User: How does this 92-residue minibinder sit on its target, a bacterial multi-ubiquitin domain-containing protein?

Target: MTEIETQEREAGVEAVLDDIIDLEEYAKRGERPPLAKGYRLKINGEPYVVHDPKPTGREILTLAGLLPAEDYTLRVKLAGQKPHKVKLDEHVDLRHPGVEKFKALPCDQTEG

Starting design: GPKPMTKKEFKEVVKKIVEVLEKNGFKIQAKLIKKAAKDAKEAKILKEDIDDFELVNDLTVEEVLKMSKKKLAELYIGYYKEYEPELYKKDQ

Advisor: The binder's third helix lies against the target's strands and a neighboring loop. Its Leu55 and Val56 rest on target Pro83, while binder Asp49, Asp52, Glu54 and Asp58 form salt bridges with target Lys82, Arg75, Lys103 and Lys101, respectively. The binder's N-terminal loop and fifth helix also make contact. All structures and effects on binding here are computed, so they are plausible estimates rather than measurements.

User: The first trial is Tyr83Leu, in the binder's fifth helix, where the tyrosine lies against target Gln81 and Lys82. What happens?

Advisor: The substitution is predicted to weaken binding relative to the starting design, which remains the baseline. The variant has no reliable placement on the target. Perhaps a branched leucine cannot replace the flat ring against this loop.

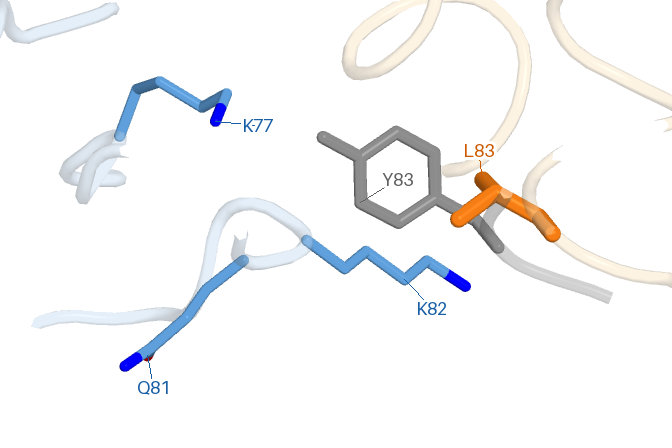
Tyr83Leu near target Lys77, Gln81 and Lys82, with the old side chain gray, the new one orange and target residues blue. Here and below, any dashes link polar atoms that lie close in one sampled model; the discussion ignores those that don't recur across predictions.

User: What about Gly1Trp? The binder's first residue has no lasting contact with the target.

Advisor: It underperforms in silico. The binder's position becomes uncertain, and the contacts do not explain why.

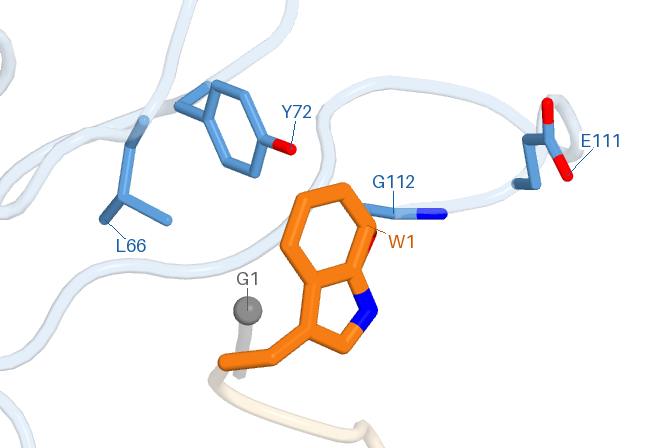
Gly1Trp with target Leu66, Tyr72, Glu111 and Gly112.

User: Binder Tyr79, in the fifth helix, only grazes target Lys82. How does Tyr79Lys fare?

Advisor: It is predicted to be harmful, and no dependable complex emerges. The ring may help shape the binder's surface near Lys82 more than its light contact suggests.

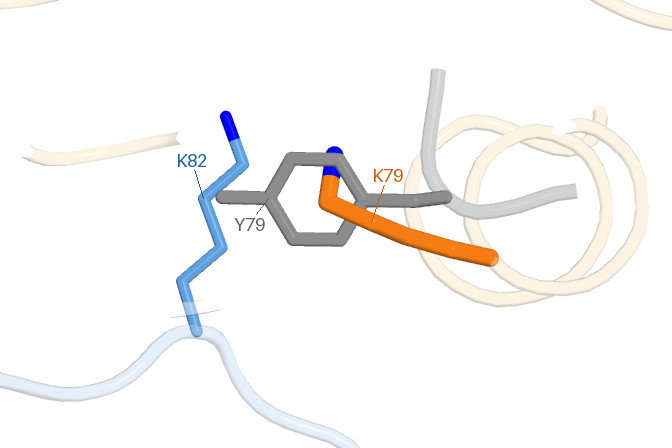
Tyr79Lys beside target Lys82.

User: Binder Asp58, in a loop, pairs with target Lys101 but also sits near the like charge of target Glu24. What does Asp58Tyr do?

Advisor: The change is computed to be unfavorable, leaving the binding arrangement unresolved. The salt bridge is probably worth more than any relief from repulsion.

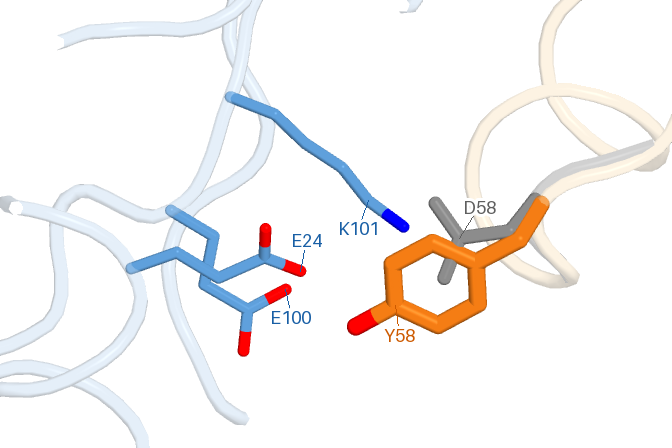
Asp58Tyr laid onto the earlier design's pose, with target Glu24, Glu100 and Lys101.

User: And Glu84Tyr, at a binder loop residue that brushes target Lys82?

Advisor: It is predicted to be neutral. The tyrosine lies against Lys82 and hydrogen bonds to it, which may merely compensate for the lost charge attraction. The baseline keeps Glu84.

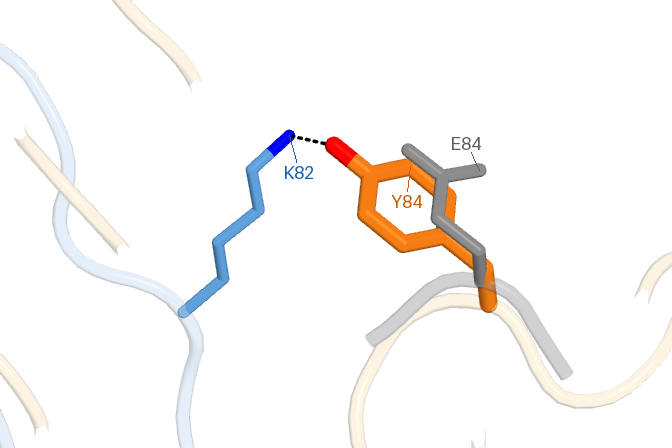
Glu84Tyr next to target Lys82.

User: What does Asp58Gly do to the binder site near target Lys101 and Glu24?

Advisor: Glycine is predicted to be deleterious, with no trustworthy placement of the binder. A bulky replacement and a tiny one both fall short, which points to the missing carboxylate as the cause.

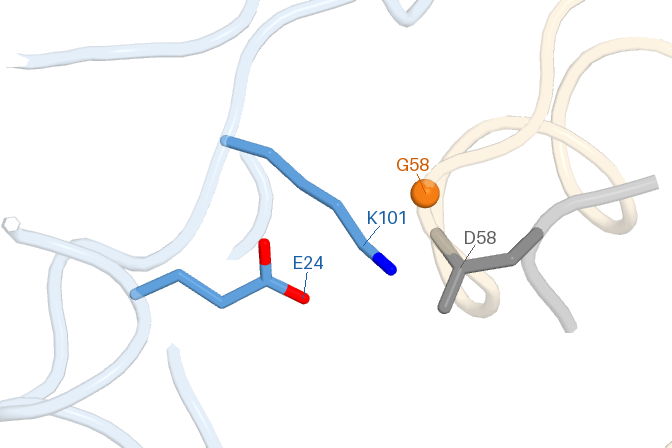
Asp58Gly with target Glu24 and Lys101.

User: Ala43, in the binder's third helix, makes no consistent target contact. How about Ala43Leu?

Advisor: It is predicted to be harmless, but offers no gain and is not kept. Leucine does not engage the target either, so its extra nonpolar surface presumably goes unused.

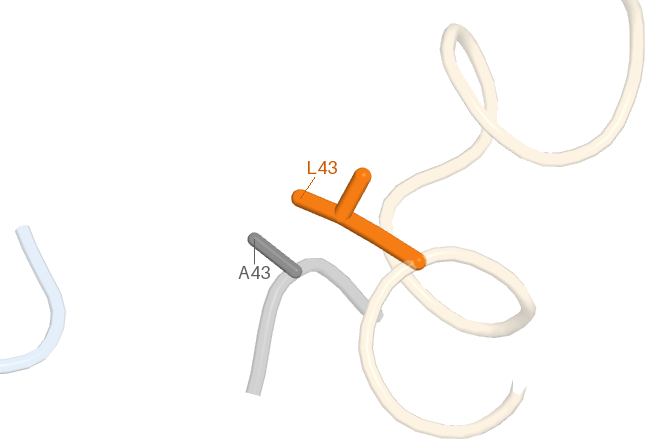
Ala43Leu, with no target residue close enough to draw.

User: Leu55, in the same helix, touches target Pro83, Lys101 and Lys103, with a backbone hydrogen bond to Lys101. What comes of Leu55Phe?

Advisor: It is predicted to strengthen binding greatly and becomes the baseline. Phenylalanine keeps those interactions and also reaches target Arg75, Lys77 and Phe102. Its ring probably fills this patch better, since the long stems of lysine and arginine offer nonpolar surface despite their charged tips. The gain comes even though binder Asp51 leaves target Leu105 and binder Glu54 loses its salt bridge to Lys103.

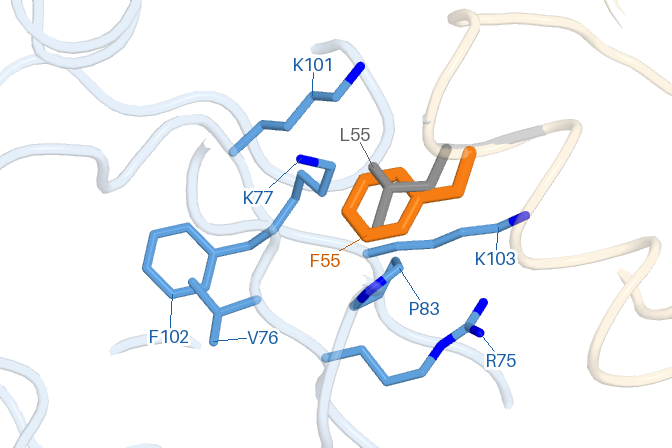
Leu55Phe among target Arg75, Lys77, Pro83, Lys101, Phe102 and Lys103.

User: One turn away, binder Asp52 pairs with target Arg75 and rests on Pro83. What about Asp52Ser?

Advisor: This substitution is predicted to be beneficial and is carried forward. Serine hydrogen bonds to Arg75 and still touches Pro83, while binder Asp51 gains salt bridges to target Arg75 and Lys103. A small, neutral side chain may free the arginine to pair with the neighboring acid.

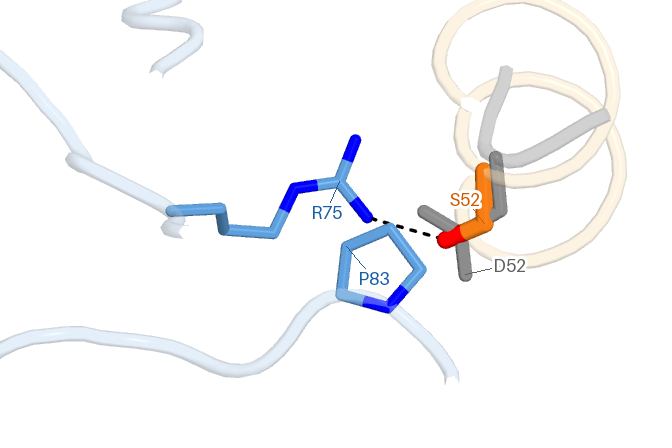
Asp52Ser with target Arg75 and Pro83.

User: Glu48, also in the binder's third helix, has only a glancing contact with target Arg75. Does Glu48Asp matter?

Advisor: It performs about the same as the baseline in silico, so Glu48 stays. The aspartate forms a salt bridge with Arg75, perhaps adding little because binder Asp51 already pairs with that residue.

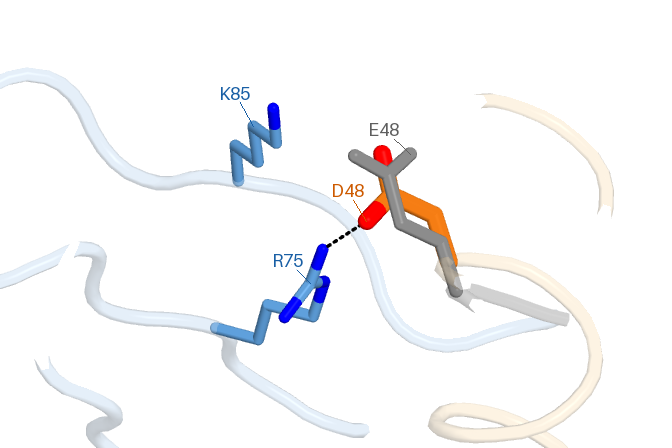
Glu48Asp near target Arg75 and Lys85.

User: What happens with Tyr79Trp, where the binder's tyrosine just reaches target Lys82?

Advisor: Tryptophan is predicted to weaken binding. It settles against Lys82, and binder Tyr83 gains a hydrogen bond to the backbone of target Gln81, but binder Glu84 loses a salt bridge it now makes with Lys82. The larger ring may disturb the arrangement around that lysine.

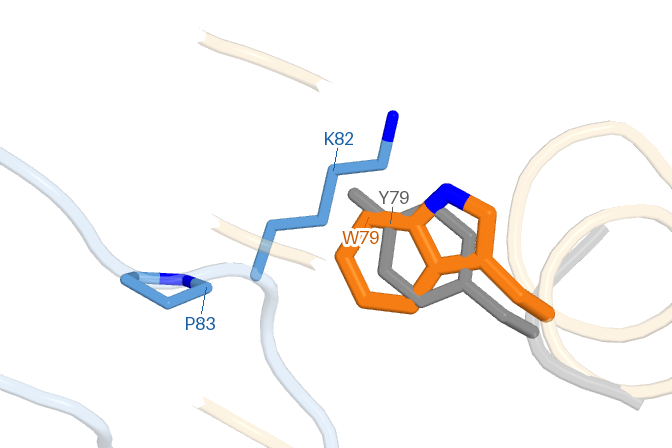
Tyr79Trp beside target Lys82 and Pro83.

User: Binder Phe55 contacts target Arg75, Lys77, Pro83 and Lys101 through Lys103. With Ser52 in place, what does Phe55Leu do?

Advisor: The reversal underperforms by a wide margin in silico. Leucine no longer reaches target Arg75 or Phe102. Binder Pro2 shifts and Asp51 regains target Leu105, but the links from binder Asp51 to Lys103 and Ser52 to Arg75 disappear. The phenyl ring seems both to fill the patch and to position its polar neighbors.

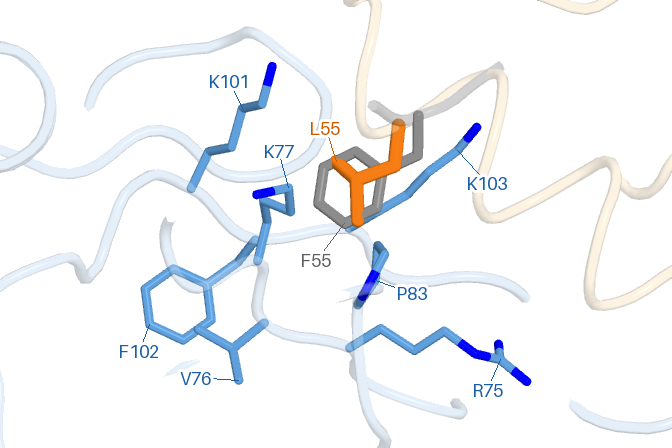
Phe55Leu among target Arg75, Lys77, Pro83, Lys101, Phe102 and Lys103.

User: And Asp58Ser, with the binder's aspartate still paired to target Lys101 near Glu24?

Advisor: It is computed to be strongly unfavorable, and the binder cannot be placed with confidence. A hydroxyl apparently cannot stand in for the negative charge, consistent with the tyrosine and glycine trials.

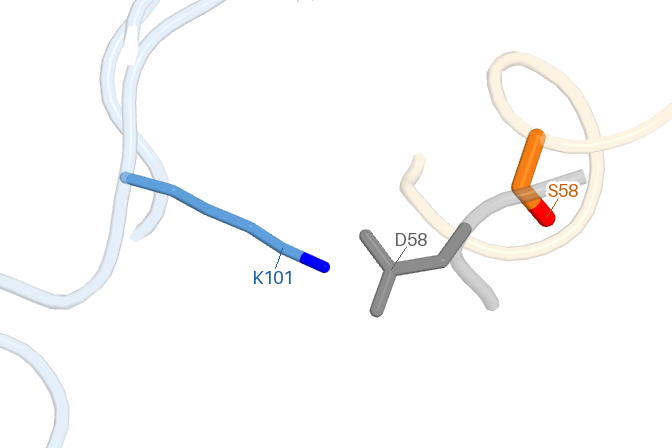
Asp58Ser laid onto the earlier design's pose, with target Lys101.

User: Pro4, in the binder's N-terminal loop, lies against target Pro106 and Gln109. How does Pro4Ala fare?

Advisor: It outperforms the baseline in silico and is kept. Alanine only skims target Leu105, Pro106 and Gln109. However, binder Pro2 moves from target Asn44 to Leu66 and Tyr72, and binder Asp51 meets Leu105. Removing the rigid proline may let the loop settle on a more nonpolar surface.

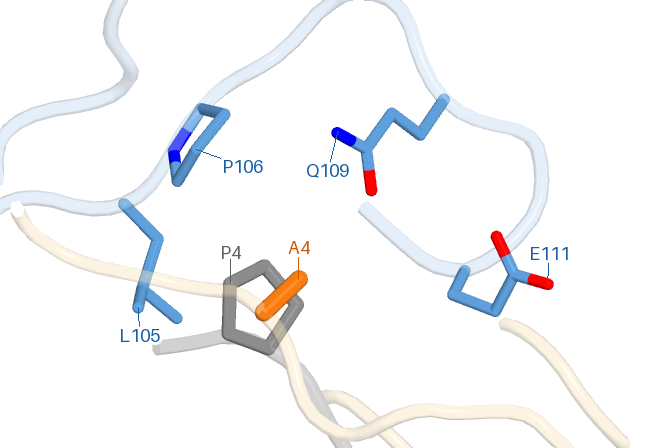
Pro4Ala with target Leu105, Pro106, Gln109 and Glu111.

User: What about Phe55Trp, where the binder's ring sits among target Arg75, Lys77, Pro83 and Lys101 through Lys103?

Advisor: It is predicted to be very harmful. Tryptophan touches the same residues and adds target Val76, but binder positions 55 and 56 both lose their backbone hydrogen bonds to Lys101. Binder Pro2 also leaves target Tyr72, and binder Asp51 no longer lies against Arg75. The bigger ring probably pries the backbone away from the strand.

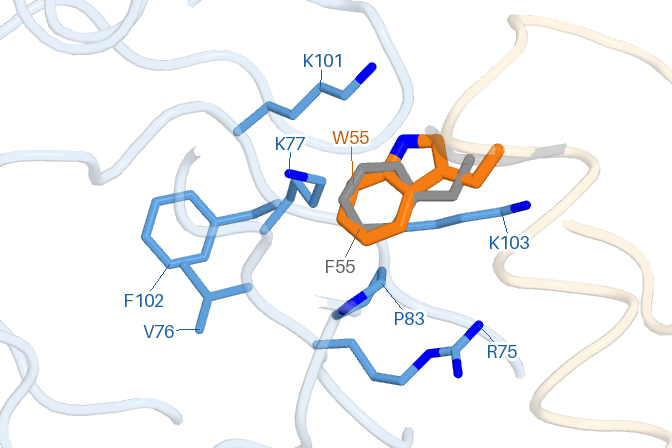
Phe55Trp among target Arg75, Val76, Lys77, Pro83 and Lys101 through Lys103.

User: Asp49, in the binder's third helix, forms a salt bridge with target Lys82. What follows from Asp49Gly?

Advisor: Binding is predicted to weaken sharply. Glycine makes no stable contact, and target Arg75 loses its interactions with binder Glu48 and Asp51. Besides removing a charge pair, glycine may loosen the helix that presents these residues.

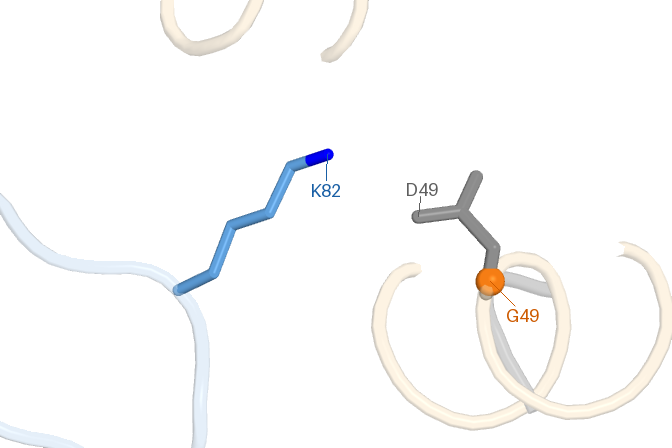
Asp49Gly beside target Lys82.

User: In that helix, binder Asp51 pairs with target Arg75 and Lys103 and touches Leu105. What does Asp51Glu do?

Advisor: It is predicted to be helpful and joins the baseline. Glutamate keeps the Arg75 salt bridge and the Leu105 contact, but gives up Lys103 and approaches the like charge of target Asp108. Binder Glu48 and Ser52 also lose hydrogen bonds to Arg75. These contacts do not account for the improvement.

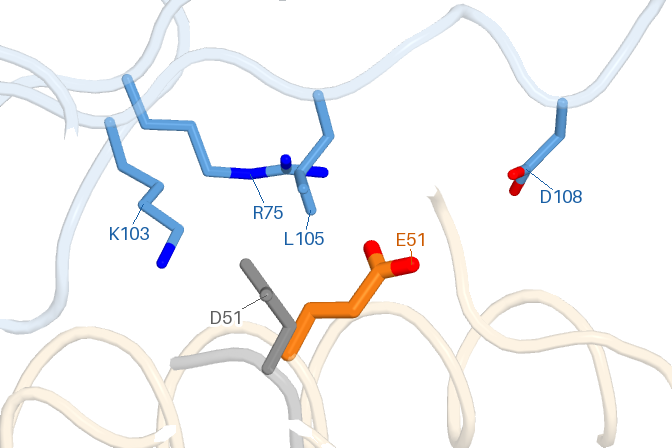
Asp51Glu with target Arg75, Lys103, Leu105 and Asp108.

User: Binder Tyr79 now rests against target Lys82. How does Tyr79Asp turn out?

Advisor: It is predicted to be highly deleterious. Despite its complementary charge, the aspartate makes no lasting contact, and binder Asp49 loses its salt bridge to Lys82. As with lysine and tryptophan here, the likely problem is losing a ring of suitable size.

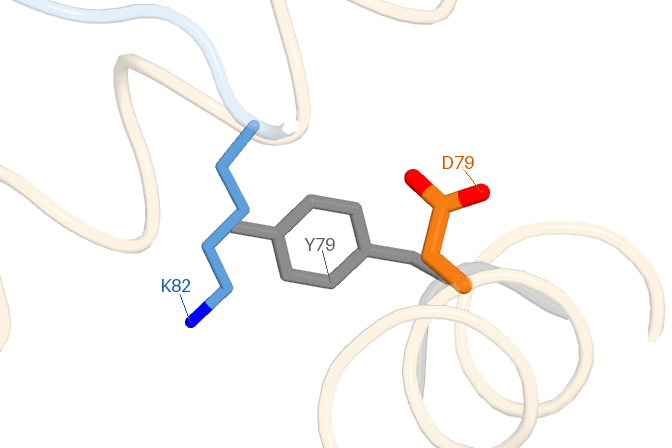
Tyr79Asp next to target Lys82.

User: Which design comes out best overall?

Advisor: The one carrying Pro4Ala, Asp51Glu, Asp52Ser and Leu55Phe. It far outperforms the starting design in silico, and its interface is predicted with confidence.

Final design: GPKAMTKKEFKEVVKKIVEVLEKNGFKIQAKLIKKAAKDAKEAKILKEDIESFEFVNDLTVEEVLKMSKKKLAELYIGYYKEYEPELYKKDQ

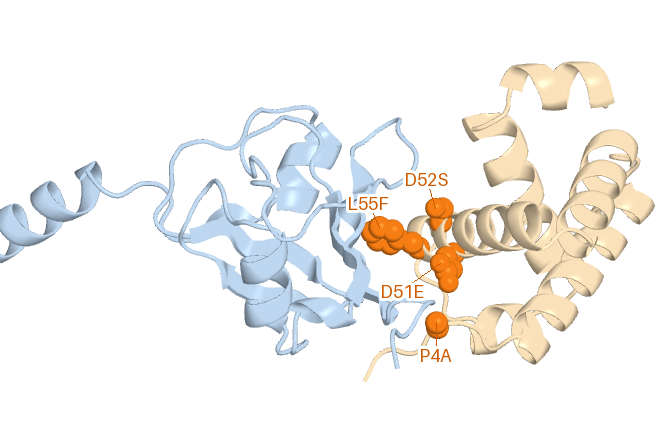
The whole final complex, with the target pale blue, the binder pale orange and side chains that differ from the start as orange spheres.

User: What does this target want from a binder?

Advisor: The predictions favor a well-fitted aromatic anchor with acidic residues around it. At binder position 55, phenylalanine suits the patch formed by target Arg75, Lys77, Pro83 and Lys101 through Lys103, while allowing backbone hydrogen bonds from positions 55 and 56 to Lys101. Leucine appears too small and tryptophan too large.

Around that anchor, they favor binder Asp49 facing target Lys82, Asp58 facing Lys101 and Glu51 facing Arg75, with a small, neutral serine at 52. Binder Tyr79 and Tyr83 suit the target loop around Lys82, and alanine is preferred to proline at position 4, possibly because it lets binder Pro2 reach target Leu66 and Tyr72.

The predictions argue against removing the acids at 49 or 58, replacing either tyrosine, or putting tryptophan at the N-terminus. Added bulk or negative charge is best avoided where it disturbs the backbone hydrogen bonds and salt bridges already in place.